Client: The target is the tail terminator, with this sequence: MSGGLQVAAMPDVEQAAVKYLKPLLPAGTVVGTEWPDRWDTKLAVGIVSVTLGGGGSRQKPVTVDRTLDIDILGATKKQARDLAASVSAHLIAAQGTAQHGVRIYGVDETSLIWLPYTPSAETDTIPRYVLVMSMVVRPA

The starting minibinder is: SKYERIVELTVEALETLDEAIDLSKSMKRRERLARGVYDLDNANNDHNVEGAKRMVEWAKAMVEAAKGLPKIEALMKKALILIQKIYKLAQ

In silico complex, binder last:
């Protein structure tokens, strides 16, 4: 089995983050890897959608850089901001741990942007923050 | 090859550091150790001989910081030896 470098699939960071965050966020918060069905009815409990982002990744022999683009929706700007801050803090706290098949070595918040969503000209603007987290990981 | 040997030593060093992380009760120590993993892998990936040298110095500092924690100190001494081998090969 040894005798050179092997091609290995990198870990599923989206699912690891979702599974890690769910029990740490307020009960009822909708956490997933895409916007939920009928998201407009779920703003009051909060929505966290974790998507693997582009750019910044370098192939390294043992670890990999990953970016998570996280949409955070709420019923108000304050709720969305507070939820985004909680998500960021919990992900940073995962540094030095193994979570759901992913060993996490570094986590940094690279941006937190107020980016309200307007589905159409006839609807209210929906509170949203976009949180970008960079991570250094390997398979656990 | 030389590069394959560096990768093998890096995996072994990272496994040793993971063990030290798992034994560490301090959040600050866990974060320092985890950042060291990242820095070592980057130095090797970039063929950065000065980076590898800095990782030797980092490992020495981690041994000193682990005095009074015998299991962690032993793991850091092992990691230092592995990192010294990596640095020697990188030259």
């Amino acid at each position: 089995m040894s005798g050179g470098l092997q091609v290995a699939a990198m870990p599923d960071v989206e699912q690891a983050a979702v599974k890690y965050l769910k029990p740490l966020l307020p009960a009822g918060t909708v956490v997933g890897t895409e916007w939920p069905d009928r998201w407009d009815t779920k703003l009051a409990v909060g929505i966290v959608s974790v998507t693997l982002g582009g750019g910044g990744s370098r192939q390294k022999p043992v670890t990999v850089d990953r970016t998570l683009d996280i949409d955070i929706l709420g019923a108000t700007k304050k709720q969305a901001r507070d939820l985004a801050a909680s998500v960021s803090a919990h992900l940073i706290a995962a540094q030095g741990t193994a979570q759901h098949g992913v060993r996490i070595y570094g986590v940094d918040e690279t941006s937190l942007i107020w980016l309200p969503y307007t589905p159409s000209a006839e609807t209210d603007t929906i509170p949203r923050y976009v949180l970008v987290m960079s991570m250094v990981v390997r398979p656990a | 090859s030389k590069y394959e040997r560096i990768v093998e030593l890096t995996v072994e060093a990272l496994e040793t550091l993971d063990e030290a992380i798992d034994l560490s009760k301090s959040m600050k120590r866990r974060e320092r150790l985890a950042r060291g993993v990242y820095d070592l892998d980057n130095a090797n990936n970039d063929h950065n001989v000065e980076g590898a040298k800095r990782m030797v110095e980092w490992a020495k500092a981690m041994v000193e910081a682990a005095k009074g924690l015998p299991k962690i100190e032993a793991l850091m001494k092992k990691a230092l030896i592995l990192i010294q081998k990596i640095y020697k090969l990188a030259q």

Consultant: All structures and effects on binding here are computed predictions, presumably reasonable guesses, rather than measurements.

Client: What happens on mutating the binder's isoleucine 21 to lysine?

Consultant: That variant is predicted to bind far more weakly than the start. Ile21, on helix 1, rests against the target's Gly96, and with lysine the binder cannot be placed reliably. A long, charged side chain may be hard to accommodate there, but that is only an inference. The start remains the incumbent, the best design so far.

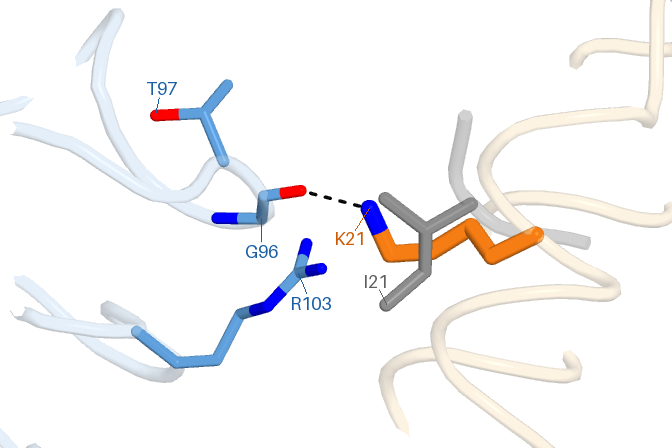
Isoleucine 21 to lysine, with the old side chain gray, the new one orange and the target's Gly96, Thr97 and Arg103 blue. The close-ups each come from a single predicted structure, whose polar contacts are dashed; some don't hold up in repeat predictions, and the text doesn't count them.

Client: How about tyrosine 3 to aspartate?

Consultant: Predicted binding is about the same. Tyr3, early in helix 1, only grazes the target's Pro61, and aspartate finds no lasting partner. A salt bridge from the binder's Arg35 to the target's Asp108 also disappears at no evident cost. The incumbent stays.

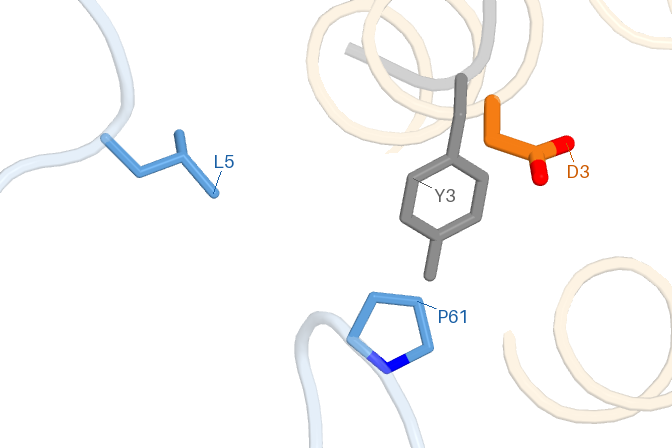
Tyrosine 3 to aspartate, with the target's Leu5 and Pro61.

Client: And tyrosine 3 to histidine?

Consultant: Again, binding is predicted to be essentially unchanged, so the mutation is not kept. Histidine also gives up the light touch on the target's Pro61, suggesting that this position contributes little.

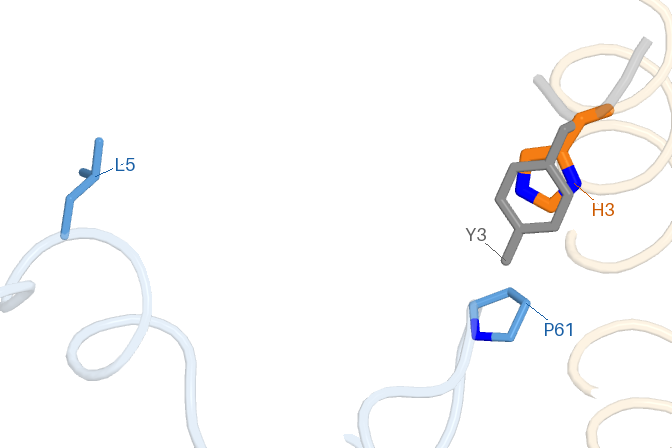
Tyrosine 3 to histidine, with the target's Leu5 and Pro61.

Client: What does leucine 14 to phenylalanine do?

Consultant: It leaves predicted binding about level, and the incumbent stands. Either side chain reaches from helix 1 to the target's Val62. The binder's Val11 gains contact with that valine too, while its Arg35 loses the salt bridge. The larger ring seems to fit without offering a net advantage.

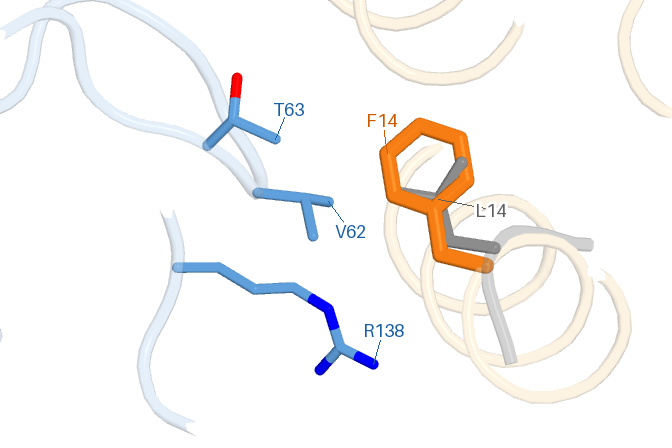
Leucine 14 to phenylalanine, with the target's Val62, Thr63 and Arg138.

Client: What about asparagine 44 to valine, on helix 2?

Consultant: This variant is predicted to bind more tightly and becomes the incumbent. Asn44 has no consistent contact, whereas valine brushes the target's Pro61, whose nonpolar ring plausibly prefers a hydrophobic neighbor. Elsewhere, the binder's Arg30 settles against the target's Gly96 and the binder's Arg35 loses its salt bridge, so the gain may not be entirely local.

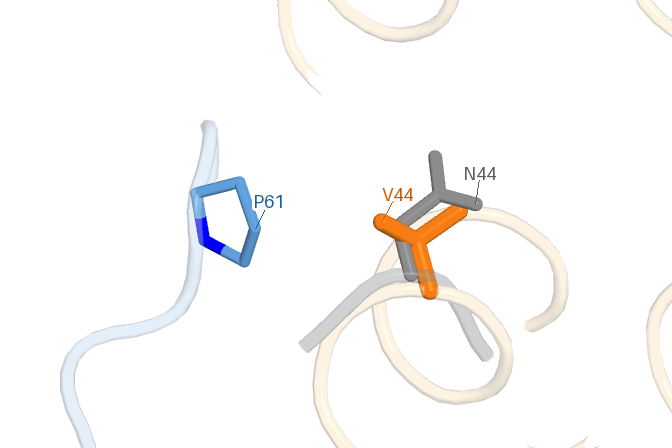
Asparagine 44 to valine, with the target's Pro61.

Client: Suppose we combine aspartate 18 to leucine with arginine 30 to tyrosine?

Consultant: The pair is predicted to bind far more weakly and is dropped. In the incumbent, Asp18 on helix 1 forms salt bridges with the target's Arg103 and Arg138 and a hydrogen bond to its Tyr105. The binder's Arg30, on helix 2, hydrogen-bonds to the backbone of the target's Gly96. The variant has no trustworthy bound arrangement. Losing those polar links is a likely cause, though the two mutations cannot be judged separately.

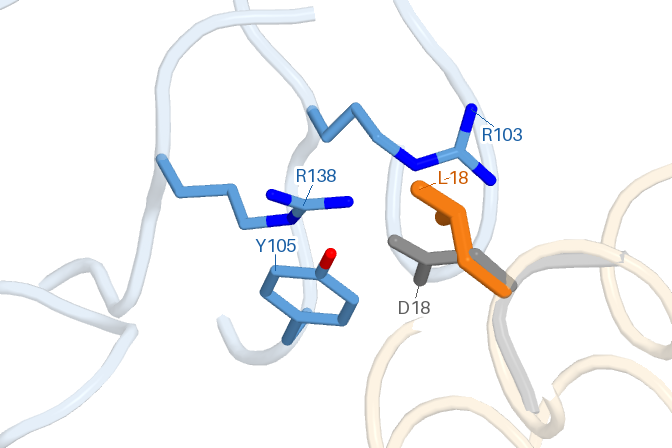
Aspartate 18 to leucine, with the variant overlaid on the earlier design's pose beside the target's Arg103, Tyr105 and Arg138.

Client: And aspartate 18 to lysine, alone?

Consultant: It too is predicted to bind far more weakly, leaving the incumbent in place. No dependable placement emerges. Lysine would put a positive charge where aspartate pairs with two positive target arginines, presumably turning attraction into repulsion.

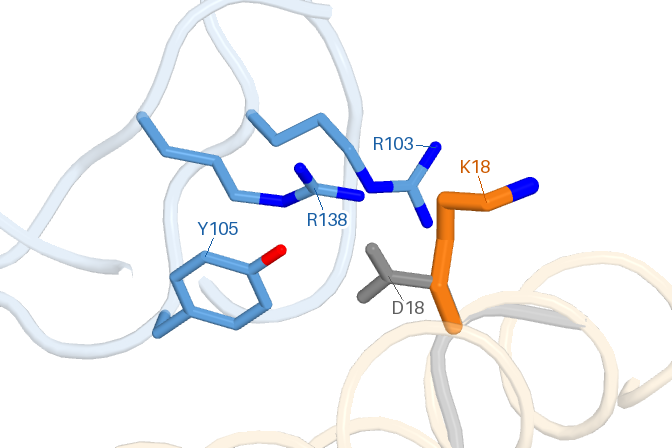
Aspartate 18 to lysine, with the variant overlaid on the earlier design's pose beside the target's Arg103, Tyr105 and Arg138.

Client: How does leucine 14 to isoleucine fare?

Consultant: Tighter binding is predicted, and the mutation is carried forward. Both residues lie against the target's Val62, so the contacts do not explain the gain. Isoleucine branches closer to the backbone than leucine or phenylalanine, and that shape may fit better.

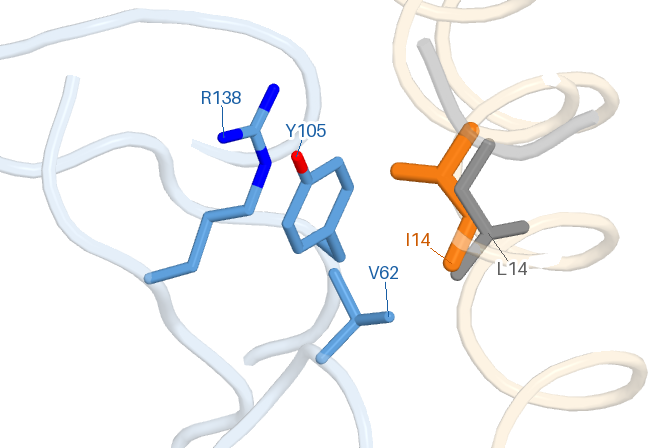
Leucine 14 to isoleucine, with the target's Val62, Tyr105 and Arg138.

Client: What about aspartate 18 to tryptophan?

Consultant: That variant is predicted to bind far more weakly and is set aside. The ring spreads over the target's Gly96, Thr97, Ala98, Arg103 and Tyr105, but aspartate's salt bridges and hydrogen bond are gone. The binder's Glu15 picks up the target's Arg103 and Arg138, while the binder's Asp22 loses its bridge to that same Arg103. Broader contact apparently cannot replace a well-placed negative charge.

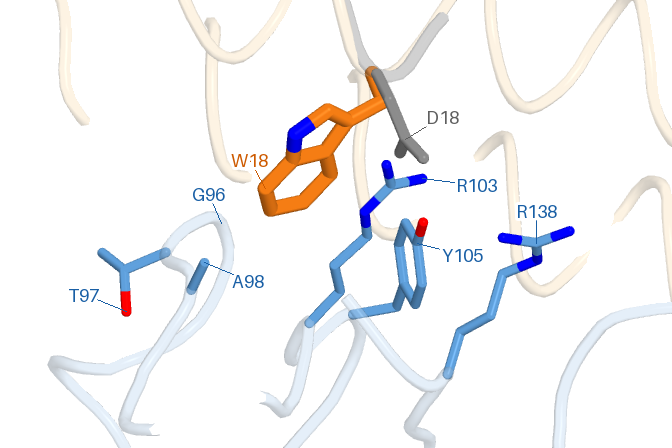
Aspartate 18 to tryptophan, with the target's Gly96, Thr97, Ala98, Arg103, Tyr105 and Arg138.

Client: What comes of glutamate 15 to aspartate together with glutamate 31 to arginine?

Consultant: With both, the binder is predicted to bind more tightly, giving a new incumbent. On helix 1, Glu15 only skims the target's Arg138, whereas the shorter Asp15 forms a salt bridge with it. On helix 2, Glu31 hardly reaches the target's Gln95, whereas Arg31 lies along it and hydrogen-bonds to the target backbone at Ala93 and Gln95. Unlike glutamate, arginine can donate hydrogen bonds to carbonyl oxygens. Either mutation, or both, could account for the gain.

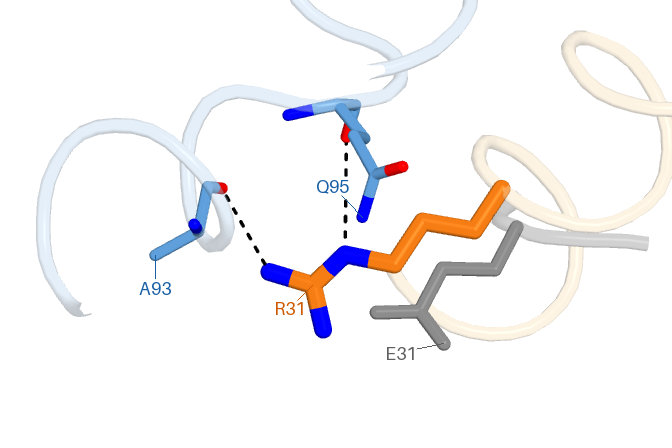
Glutamate 31 to arginine, with the target's Ala93 and Gln95.

Client: And aspartate 22 to proline?

Consultant: It is predicted to bind more weakly, so Asp22 stays. Proline removes a salt bridge from helix 1 to the target's Arg103, and the binder's Arg30 loses its hydrogen bond to the target's Gly96. Lacking a backbone amide hydrogen, proline may also distort the helix.

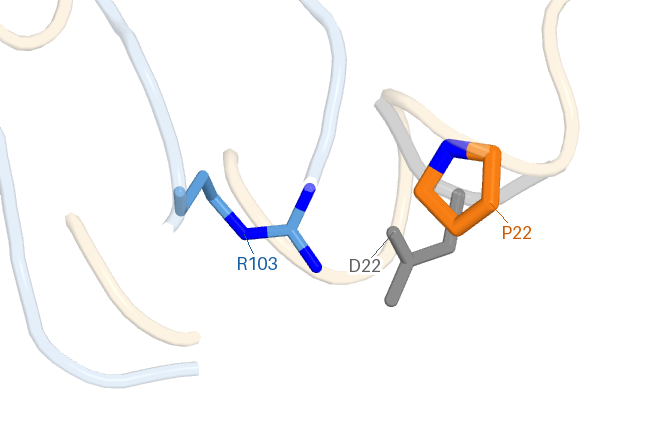
Aspartate 22 to proline, with the target's Arg103.

Client: What is the effect of valine 11 to isoleucine?

Consultant: Predicted binding hardly moves, and the incumbent holds. At this helix 1 position, both residues make only glancing contact with the target's Val62 and Arg138, so the extra carbon seems to add nothing useful.

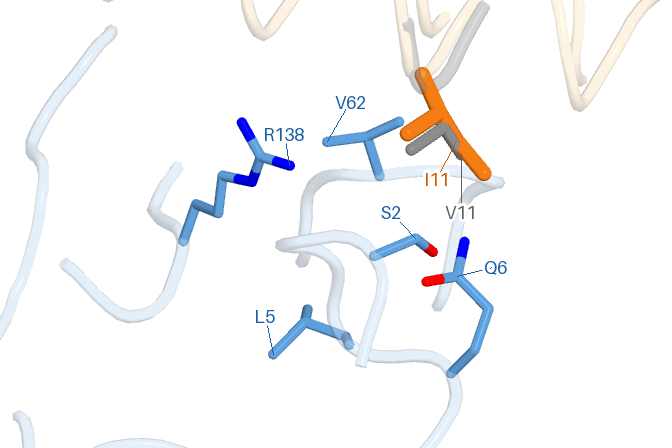
Valine 11 to isoleucine, with the target's Ser2, Leu5, Gln6, Val62 and Arg138.

Client: How does aspartate 18 to lysine do in the present incumbent?

Consultant: Once more it is predicted to bind far more weakly and is not kept. This time the model places Lys18 against the target's Arg103 and near the like charge of its Arg138, with aspartate's salt bridges and hydrogen bond missing. That supports the idea of repulsion. The binder's Arg35 regains its bridge to the target's Asp108, which evidently does not compensate.

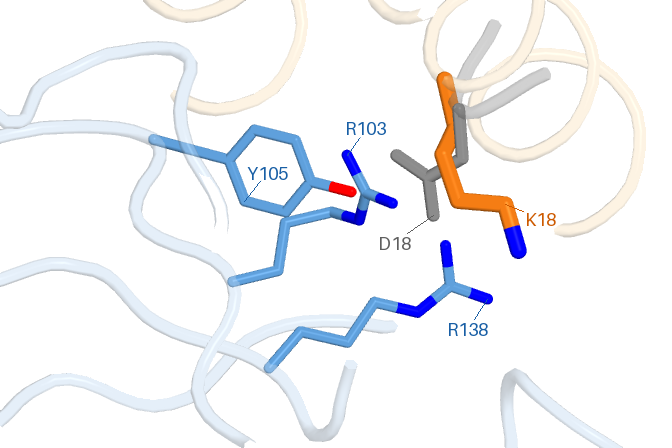
Aspartate 18 to lysine, with the target's Arg103, Tyr105 and Arg138.

Client: What about alanine 34 to leucine?

Consultant: Weaker binding is predicted, so alanine remains. Ala34, on helix 2, sits against the target's Tyr105, and leucine also reaches its Gly96. The binder's Thr10 gains contact with the target's Val62, but the binder's Asp41 loses contact with the target's Pro61. The added bulk may shift the helices out of a close fit.

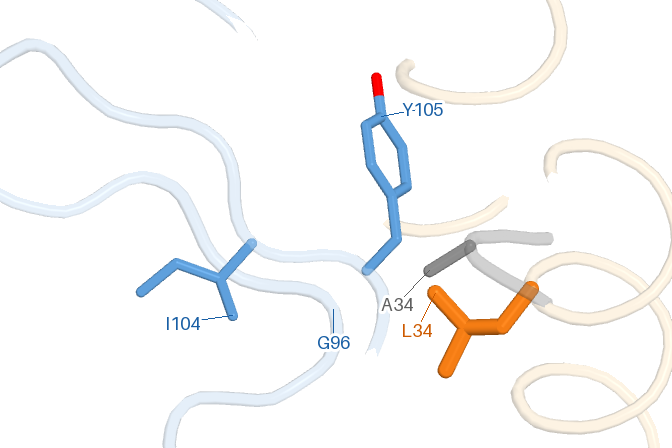
Alanine 34 to leucine, with the target's Gly96, Ile104 and Tyr105.

Client: And tyrosine 38 to isoleucine?

Consultant: This variant is predicted to bind more tightly and takes over as incumbent. Tyr38, on helix 2, meets the target's Val136, while isoleucine nestles against both that valine and the target's Tyr105. A compact, branched hydrophobic residue probably matches this patch better than a long phenol.

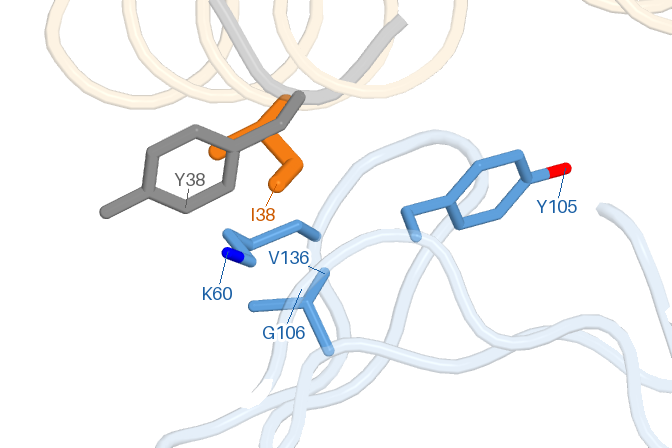
Tyrosine 38 to isoleucine, with the target's Lys60, Tyr105, Gly106 and Val136.

Client: What does asparagine 45 to lysine give?

Consultant: About the same predicted binding, so the incumbent is retained. This helix 2 residue moves from the target's Lys60 and Pro61 to its Arg58, Gln59 and Lys60. The binder's Asn42 loses a hydrogen bond to that Lys60, while the binder's Thr10 gains contact with the proline. These changes may roughly cancel.

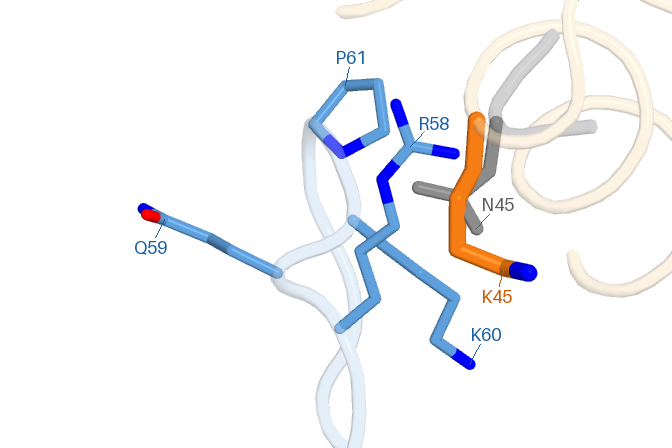
Asparagine 45 to lysine, with the target's Arg58, Gln59, Lys60 and Pro61.

Client: How about isoleucine 21 to threonine?

Consultant: No real change in binding is predicted, and Ile21 stays. In this incumbent it only brushes the target's Gly96, Arg103 and Tyr105, and threonine still brushes the first two. Given the earlier lysine variant, the position seems to tolerate a small neutral residue much better than a long positive one.

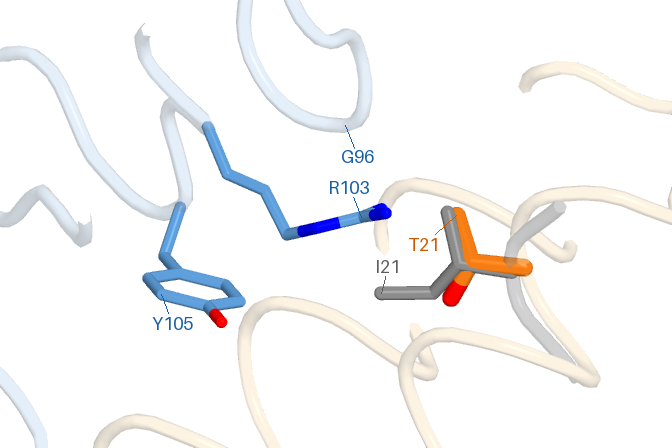
Isoleucine 21 to threonine, with the target's Gly96, Arg103 and Tyr105.

Client: And valine 7 to isoleucine?

Consultant: It is predicted to bind about as tightly as the incumbent and is not adopted. Both side chains lean from helix 1 onto the target's Pro61, where valine appears to be enough.

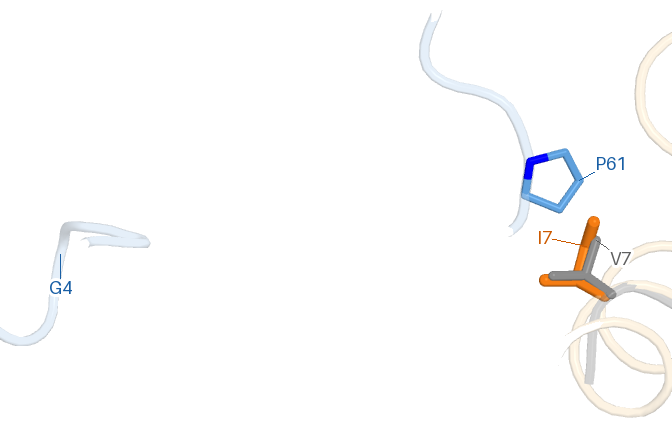
Valine 7 to isoleucine, with the target's Gly4 and Pro61.

Client: Which design is best overall?

Consultant: The one carrying leucine 14 to isoleucine, glutamate 15 to aspartate, glutamate 31 to arginine, tyrosine 38 to isoleucine and asparagine 44 to valine. It is predicted to bind far more tightly than the start, with a confidently modelled interface. Its sequence is: SKYERIVELTVEAIDTLDEAIDLSKSMKRRRRLARGVIDLDNAVNDHNVEGAKRMVEWAKAMVEAAKGLPKIEALMKKALILIQKIYKLAQ

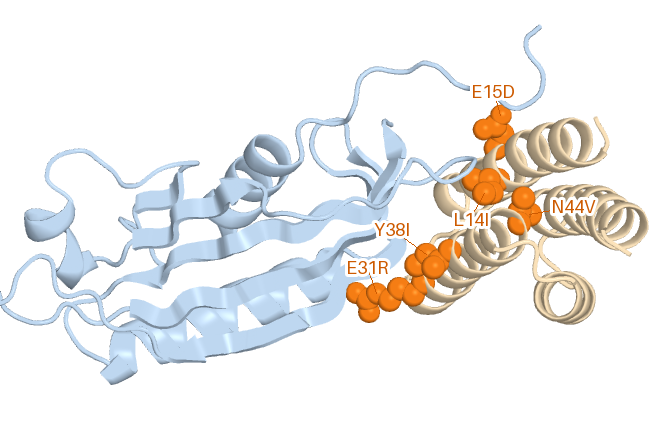
The whole final complex, with the target pale blue, the binder pale orange and side chains that differ from the start as orange spheres.

Client: So what does this target want from a binder?

Consultant: The predictions favor acidic residues on helix 1 facing the target's Arg103 and Arg138. The binder's Asp18 is central, bridging both and hydrogen-bonding to the target's Tyr105, with the binder's Asp15 and Asp22 on either side. On helix 2, Arg30 and Arg31 supply hydrogen bonds to the target backbone at Ala93, Gln95 and Gly96, though neither is varied alone.

They also favor compact hydrophobic residues: the binder's Ala34, Val37 and Ile38 around the target's Tyr105 and Val136, and the binder's Val7, Ile14 and Val44 around the target's Pro61 and Val62. The binder's Asp41 and Asn42 hydrogen-bond to that same loop, but no variant tests them.

The things to avoid, on these predictions, are losing the acid at binder position 18, lysine at 21, proline at 22 and extra bulk at 34. Matching charge and shape appears to count for more than simply touching more of the target.